Researcher: The target is a ricin B lectin domain-containing protein from Paniceae, possibly just one domain of it: MPQHIRIFCREDINLSVAVRGSTVVLARTNPADESQHWVQEFSGSGMVTDDEGQRAFALVNKATGLALVNKNLITPSDNNLHVQLAPYFGDVRVDLSMLWTLGAADLGGGFREVRVLRDTTQTLNGLGGNVRDGTVVGIFPSHQESPNAVWNLAPVHVSDAE

The starting design is an 82-residue minibinder: MTEAEQRRVILKLREQILLLKLEISRNPNMTVEEGRDIERRADEAMAAFKKETNGDLPEKLQRLAARMYARAKEAIRAALRR

Folding the sequences together gives this model.
């Protein structure tokens, strides 16, 4: 189901996940900015699901063609919490670090966790909270009640993408 | 076992199982022989997990491992029915 999406943060719905240079950040939503547009790609994951039956997917940035990845081993003492970007080659070279699932629970208003397939206790996070334009996006232990840790994947209209 | 060791062994098993499930998903015409080979590798991963933990694992994590293994077995069966 190839659709272009934006990924809004509950803590401030005017902030969307974007690529800025080599870093993934929250940026003030700009409908024309393809660095804030993503494709939810299911083809490379086959029918793999997490333990809740949610189908795994890659998130591929429209502006760069790079996939969102978590290559770090997450521990409580590891301070490298940033997500990374890697080349996406579709069905040939999908690495497990490129795969995410949505939490099955709607946490209100269509907001859900975006979980690391390899370790679903870890989720996408606007690091540090108190989010603003430039907040770094990373991985952090799941806290469903933290508004910087829950997301709305919303379709991009074709006219908005222009 | 420390909490860090528990996390390491469960995530190792999880990654092994996920890779087998990807292999199943990418083979639309899986043969019985291929299914047996994948099942053997799942069994080997589970056996290694049990040996490394030596029964010293919280019940919650034991149930998680069992679910991952059971779902891998079901994926094999579903693929062979195709």
């Amino acid at each position: 189901m190839p659709q272009h999406i934006r990924i809004f943060c509950r803590e401030d719905i005017n902030l969307s996940v974007a690529v800025r240079g080599s870093t993934v950040v929250l940026a003030r939503t700009n409908p024309a900015d393809e660095s804030q547009h993503w494709v939810q790609e299911f083809s490379g994951s086959g029918m793999v699901t997490d333990d809740e039956g949610q189908r795994a997917f890659a998130l591929v940035n429209k502006a760069t063609g790079l996939a969102l990845v978590n290559k770090n081993l997450i521990t409580p003492s590891d301070n490298n919490l940033h997500v990374q970007l890697a080349p996406y080659f579709g069905d040939v070279r999908v690495d497990l670090s490129m795969l995410w699932t949505l939490g099955a629970a709607d946490l209100g208003g269509g907001f859900r966790e975006v979980r690391v397939l390899r370790d679903t206790t870890q989720t996408l996070n606007g690091l540090g909270g108190n989010v603003r334009d430039g907040t770094v996006v990373g991985i952090f232990p799941s806290h469903q009640e933290s508004p910087n840790a829950v997301w709305n994947l919303a379709p991009v209209h074709v006219s908005d993408a222009e | 076992m420390t909490e860090a060791e528990q996390r390491r062994v469960i995530l190792k098993l999880r990654e092994q199982i996920l890779l087998l499930k990807l292999e199943i998903s990418r083979n639309p015409n899986m043969t019985v022989e291929e299914g047996r080979d994948i099942e053997r590798r799942a069994d080997e991963a589970m056996a290694a997990f049990k040996k490394e933990t030596n029964g010293d694992l919280p019940e919650k994590l034991q149930r998680l491992a069992a679910r991952m293994y059971a779902r891998a077995k079901e994926a094999i069966r579903a693929a062979l029915r195709r």

Where does it sit?

Modeller: Mostly against target loops. Along the binder's first helix, Leu18, Leu19 and Leu22 gather around target Leu96, Arg7 and Leu11 meet target Asp119, and Arg14 forms a salt bridge with target Asp51. Arg71, on the third helix, pairs with that same aspartate. All structures and binding outcomes here are computed predictions, not measurements.

Researcher: With that as the baseline, how does the Arg7Tyr and Leu18Trp variant rank?

Modeller: Far below it in predicted binding. Arg7 offers a salt bridge to target Asp119, and Leu18 fits against target Leu96 and Leu117. The variant cannot be placed reliably, so lost charge and crowding are only possible explanations.

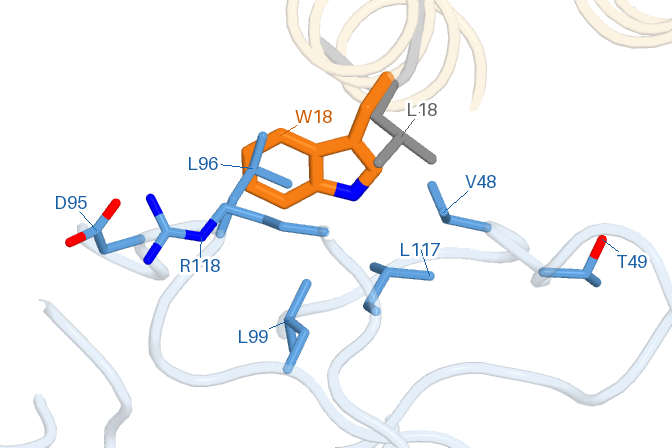
Leu18Trp laid onto the baseline pose near target Leu96 and Leu117, with the old side chain gray, the new one orange and target residues blue. In every panel, a dashed line is a polar contact in that particular model; the description keeps to bonds found in a majority of the models.

Researcher: Do Arg26Gln and Leu64Lys make a weaker binder?

Modeller: A stronger one is predicted, and it becomes the baseline. Position 26, on the first helix, only grazes the target around Val94 before and after. Position 64, on the third, stays in light contact with target Asp51. Lysine may suit that acidic neighbour, but neither substitution is tested alone.

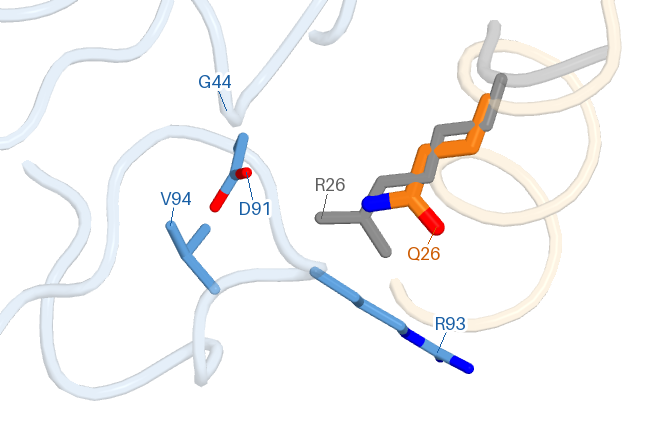
Arg26Gln beside target Gly44, Arg93 and Val94.

Researcher: Are Leu11Tyr and Leu22Tyr likely to hurt the interaction?

Modeller: Yes, severely, by the prediction. In the baseline, Leu11 rests on target Asp119, and Leu22 on target Ser45 and Val48. Tyrosines may be too bulky there, though no dependable structure emerges to show it.

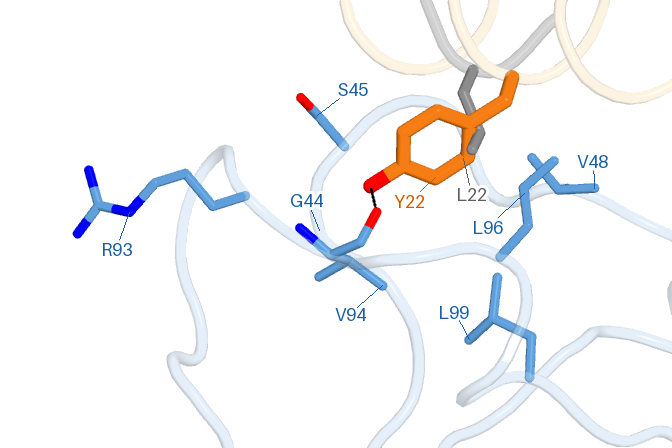
Leu22Tyr among target Ser45, Val48 and Leu96.

Researcher: Is combining Arg14Met, Leu18Phe, Lys21Glu and Lys64Arg bad news?

Modeller: Yes, predicted binding suffers greatly. The variant removes Arg14's charge beside target Asp51, enlarges the side chain against target Leu96, reverses a charge near target Val48 and Thr49, and reshapes another near Asp51. Its placement is uncertain, and the blame cannot be divided.

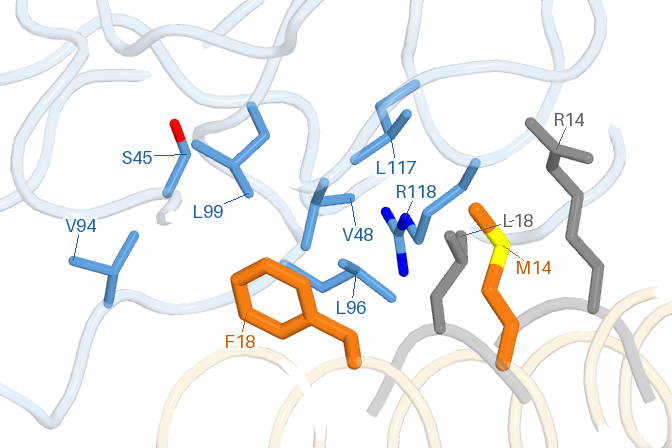
Leu18Phe and Arg14Met near target Leu96, Leu117 and Arg118.

Researcher: Where do Leu11Trp and Leu19Trp rank?

Modeller: Far below the baseline, as modelled. Both tryptophans keep the leucines' partners, target Asp119 and Leu96 respectively, and Trp11 also reaches target Ile74. The salt bridge to target Asp51 passes from binder Arg71 to Lys64. These contacts don't explain so large a drop.

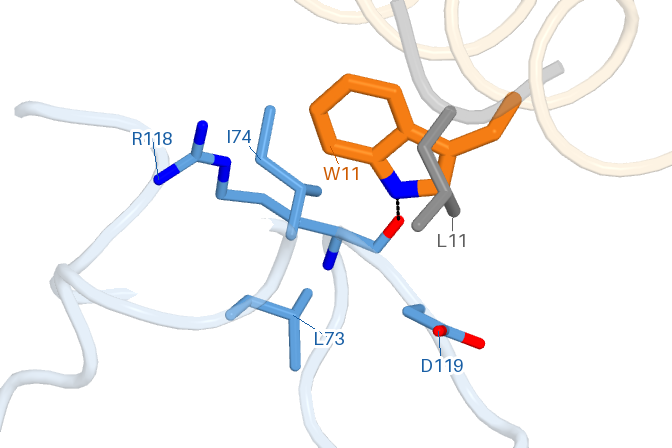
Leu11Trp beside target Ile74, Arg118 and Asp119.

Researcher: Is the binder weaker with Leu18Val and Glu23Tyr?

Modeller: Much weaker in the prediction, with no trustworthy bound arrangement. Binder Glu23 has no regular partner to lose, whereas Leu18 lies against target Leu96 and Leu117. Valine is shorter and less suited to helices, which could matter, but Tyr23 may contribute too.

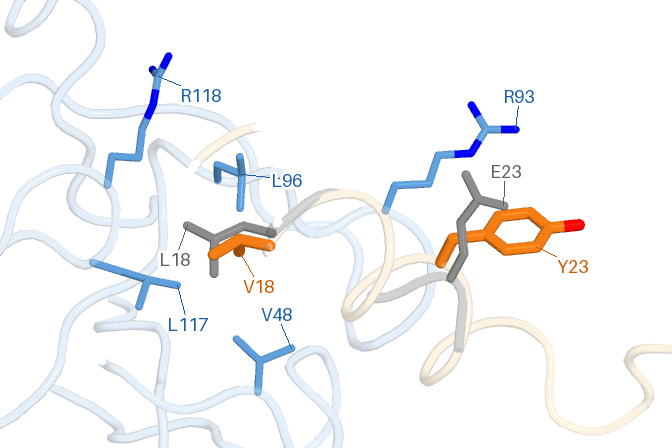
Leu18Val and Glu23Tyr with target Arg93, Leu96 and Leu117.

Researcher: Would Arg7Ser, Arg8Met, Glu15Tyr and Arg71Asn hurt?

Modeller: Yes, they are expected to hurt badly. Met8 settles against target Ile74, which Arg8 only brushes, and Tyr15 lies on target Leu96 and Arg118. But salt bridges vanish from binder Arg7 to target Asp119, Glu15 to target Arg118, and Arg71 to target Asp51. The added packing apparently cannot replace that charge pairing.

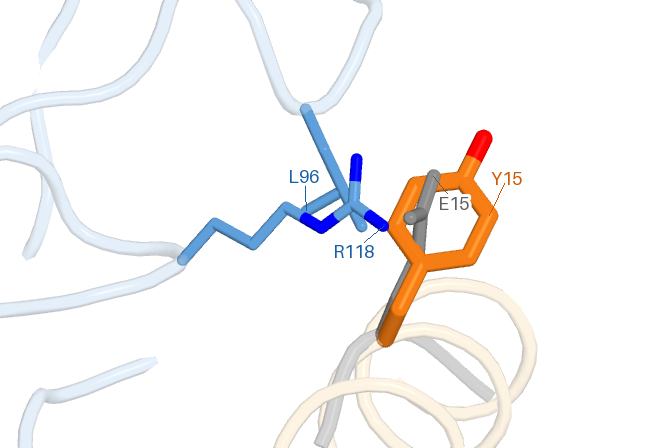
Glu15Tyr beside target Leu96 and Arg118.

Researcher: Are Lys21Gln and Ala78Leu bad news for binding?

Modeller: No, predicted binding rises, and both join the baseline. Where Lys21 skims the surface, Gln21 nestles against target Val48 and hydrogen-bonds to the backbone of Thr49, a good role for a neutral amide. Leu78, on the third helix, has no steady contact here, like the alanine. Binder Arg67 also takes over Arg71's salt bridge to target Asp51, so the gain may have several sources.

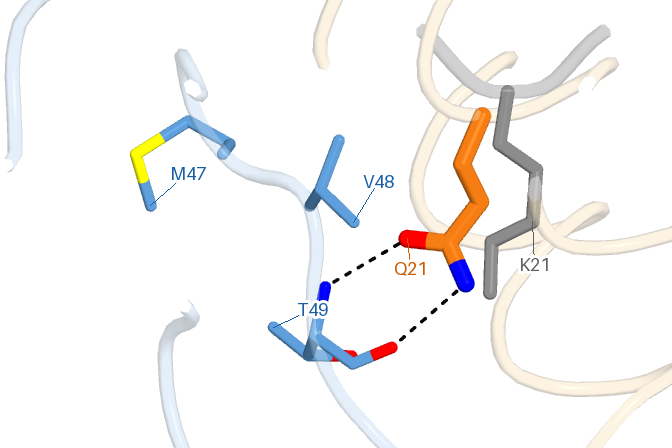
Lys21Gln alongside target Met47, Val48 and Thr49.

Researcher: How do Gln16Ala and Ile24Val compare with that?

Modeller: They rank above it in predicted binding and are carried forward. Position 16 stays off the interface, while Val24 comes just within reach of target Met47. Binder Gln21 now bonds to Met47's backbone and target Thr49's side chain, and binder Ser25 trades a hydrogen bond to Met47 for packing. The benefit may be indirect, through how the first helix sits.

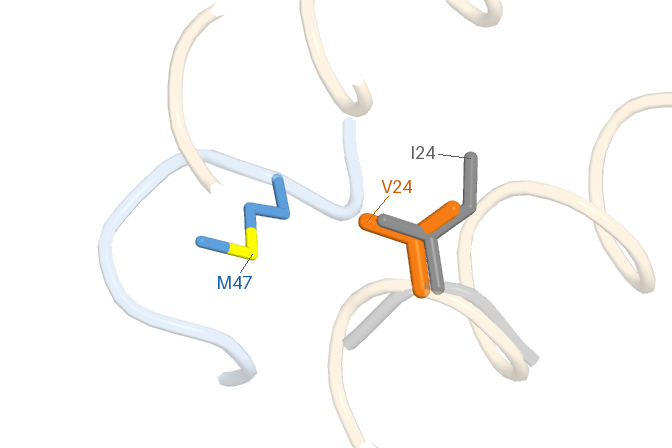
Ile24Val near target Met47.

Researcher: Do Arg7Leu and Leu11Asp weaken it?

Modeller: Yes, the computed binding is weaker. Arg7's salt bridge to target Asp119 and hydrogen bonds to target Leu73 and Thr121 disappear, as does Leu11's packing on Asp119. Neither replacement finds a lasting partner, and Asp11 may be repelled by the target's aspartate.

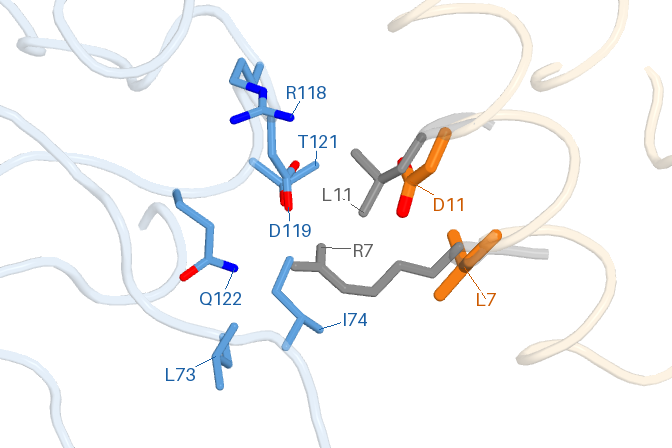
Arg7Leu and Leu11Asp near target Leu73, Asp119 and Thr121.

Researcher: Should I expect harm from Arg14Ile and Leu78Glu?

Modeller: No, predicted binding stays about the same, and the baseline is kept. Ile14 gives up arginine's salt bridge to target Asp51 and backbone bond to target Leu117. Glu78 loses the contact Leu78 by now makes with target Met47. New packing, of binder Leu22 on target Val48 and binder Met68 on Asp51, may compensate.

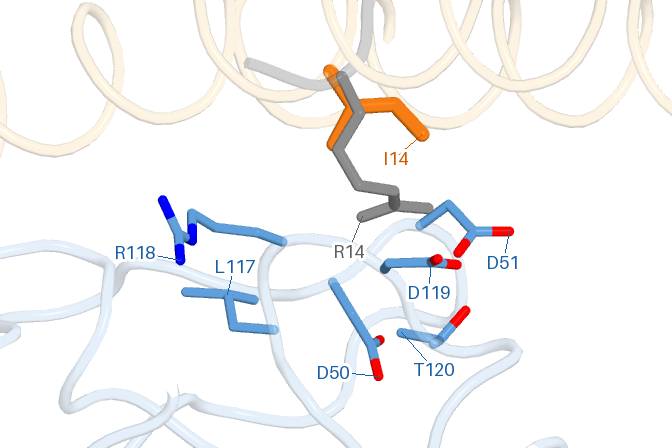
Arg14Ile with target Asp51, Leu117 and Arg118.

Researcher: Do Met68His and Arg71Lys spell trouble?

Modeller: Yes, modelled binding falls sharply. Position 68 only brushes target Asp51 either way. Arg71 lies across target Asp51 and Gly53, whereas Lys71 hydrogen-bonds to target Thr49 and Asp50. Arginine's broad, flat end may fit this loop better, although the histidine could share the blame.

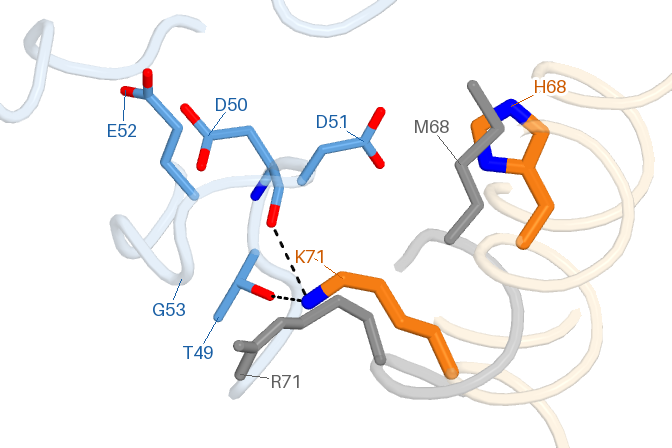
Arg71Lys and Met68His along the target loop from Thr49 to Gly53.

Researcher: Where would you place Gln21Phe with Lys64Asn?

Modeller: Far below the baseline in predicted binding. Phe21 still meets target Val48 but cannot make glutamine's hydrogen bonds to target Met47 and Thr49. The shorter, neutral Asn64 loses lysine's salt bridge to target Asp51 and hydrogen bond to target Thr120. Either polar loss could be costly.

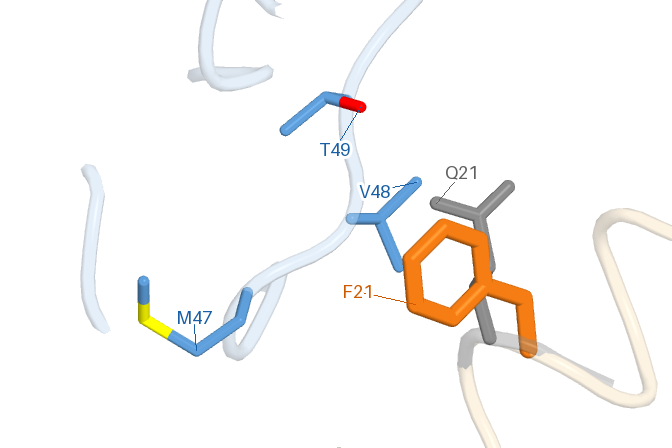
Gln21Phe alongside target Met47, Val48 and Thr49.

Researcher: Do Leu11Phe and Leu19Phe give a weaker binder?

Modeller: Yes, weaker as modelled. Position 11 shifts from target Asp119 to Ile74 and Arg118, and Phe19 hardly reaches target Leu96, which leucine sits against. Every variant with an aromatic at 11 fares worse, suggesting leucine fits better, though each carries a second substitution.

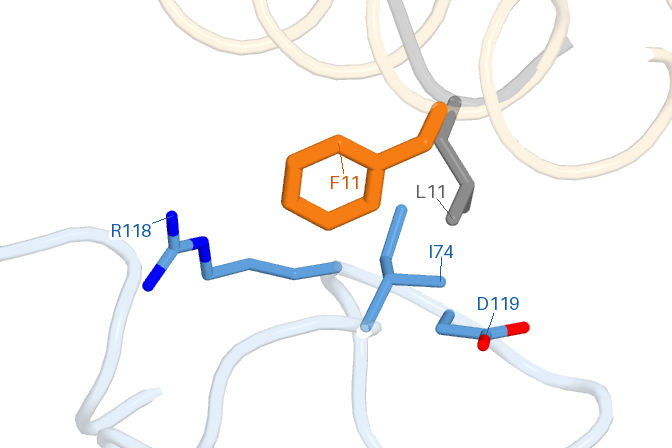
Leu11Phe beside target Ile74, Arg118 and Asp119.

Researcher: Might Lys64Arg and Arg67Glu damage the interaction?

Modeller: Yes, heavy damage is predicted. Arg64 keeps the salt bridge to target Asp51 but loses lysine's packing there and its bond to target Thr120. Glu67 abandons Arg67's pairing with Asp51, and repulsion between the two acids plausibly adds to the cost.

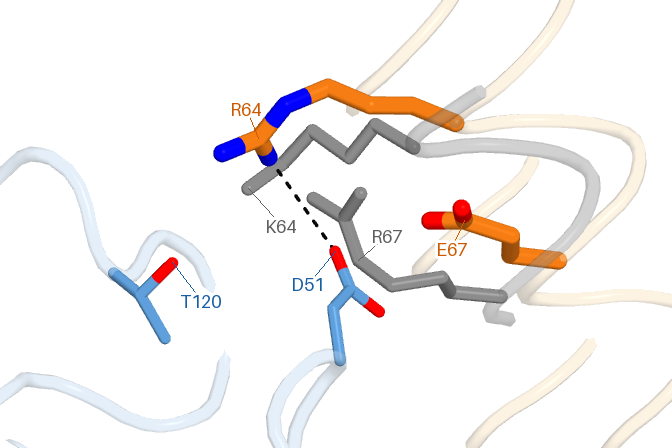
Lys64Arg and Arg67Glu near target Asp51 and Thr120.

Researcher: Are Arg14Ile, Gln26Arg, Met30Leu and Tyr69Arg bad news together?

Modeller: Good news: predicted binding rises, and all four are kept. The restored Arg26 hydrogen-bonds to the backbone of target Val92 and Val94, where glutamine reaches only Val92. Ile14 again gives up the bridge to target Asp51. Positions 30, in a loop, and 69, on the third helix, have no consistent contact before or after. Arginine's longer reach at 26 may help, but its effect is not isolated.

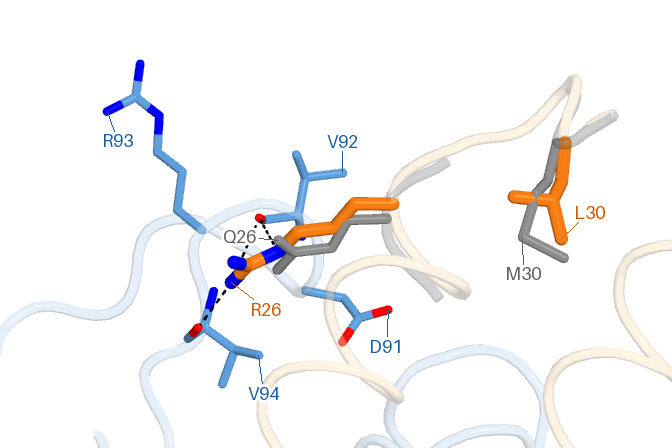
Gln26Arg and Met30Leu with target Val92, Arg93 and Val94.

Researcher: Which design is best overall?

Modeller: That one, predicted to bind far better than the start. It carries Arg14Ile, Gln16Ala, Lys21Gln, Ile24Val, Met30Leu, Leu64Lys, Tyr69Arg and Ala78Leu: MTEAEQRRVILKLIEAILLLQLEVSRNPNLTVEEGRDIERRADEAMAAFKKETNGDLPEKLQRKAARMRARAKEAIRLALRR

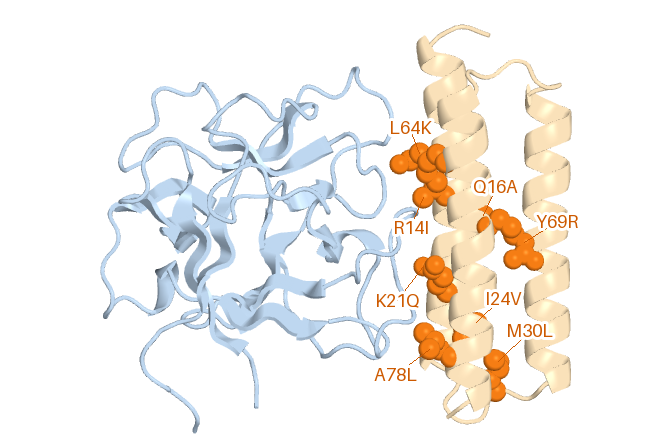
The final complex, with the target pale blue, the binder pale orange and side chains that differ from the start as orange spheres.

Researcher: What does this target want from a binder?

Modeller: The predictions favor leucines at binder positions 18, 19 and 22 around target Leu96, with Arg7 and Leu11 at target Asp119. They favor hydrogen-bond donors facing the target's loop backbone: glutamine at 21 for Thr49 and, in the final setting, arginine at 26 for Val92 and Val94. On the third helix, they favor positive Lys64, Arg67 and Arg71 around target Asp51, with nonpolar Ala75, Leu78 and Ala79 against target Met47. With that positive cluster present, binder Arg14 appears dispensable.

They disfavor aromatics in place of the first helix's interface leucines, acids facing target Asp51 or Asp119, and loss of the polar contacts at binder positions 7, 21 and 64. Since every variant combines substitutions, each single-position preference remains an inference.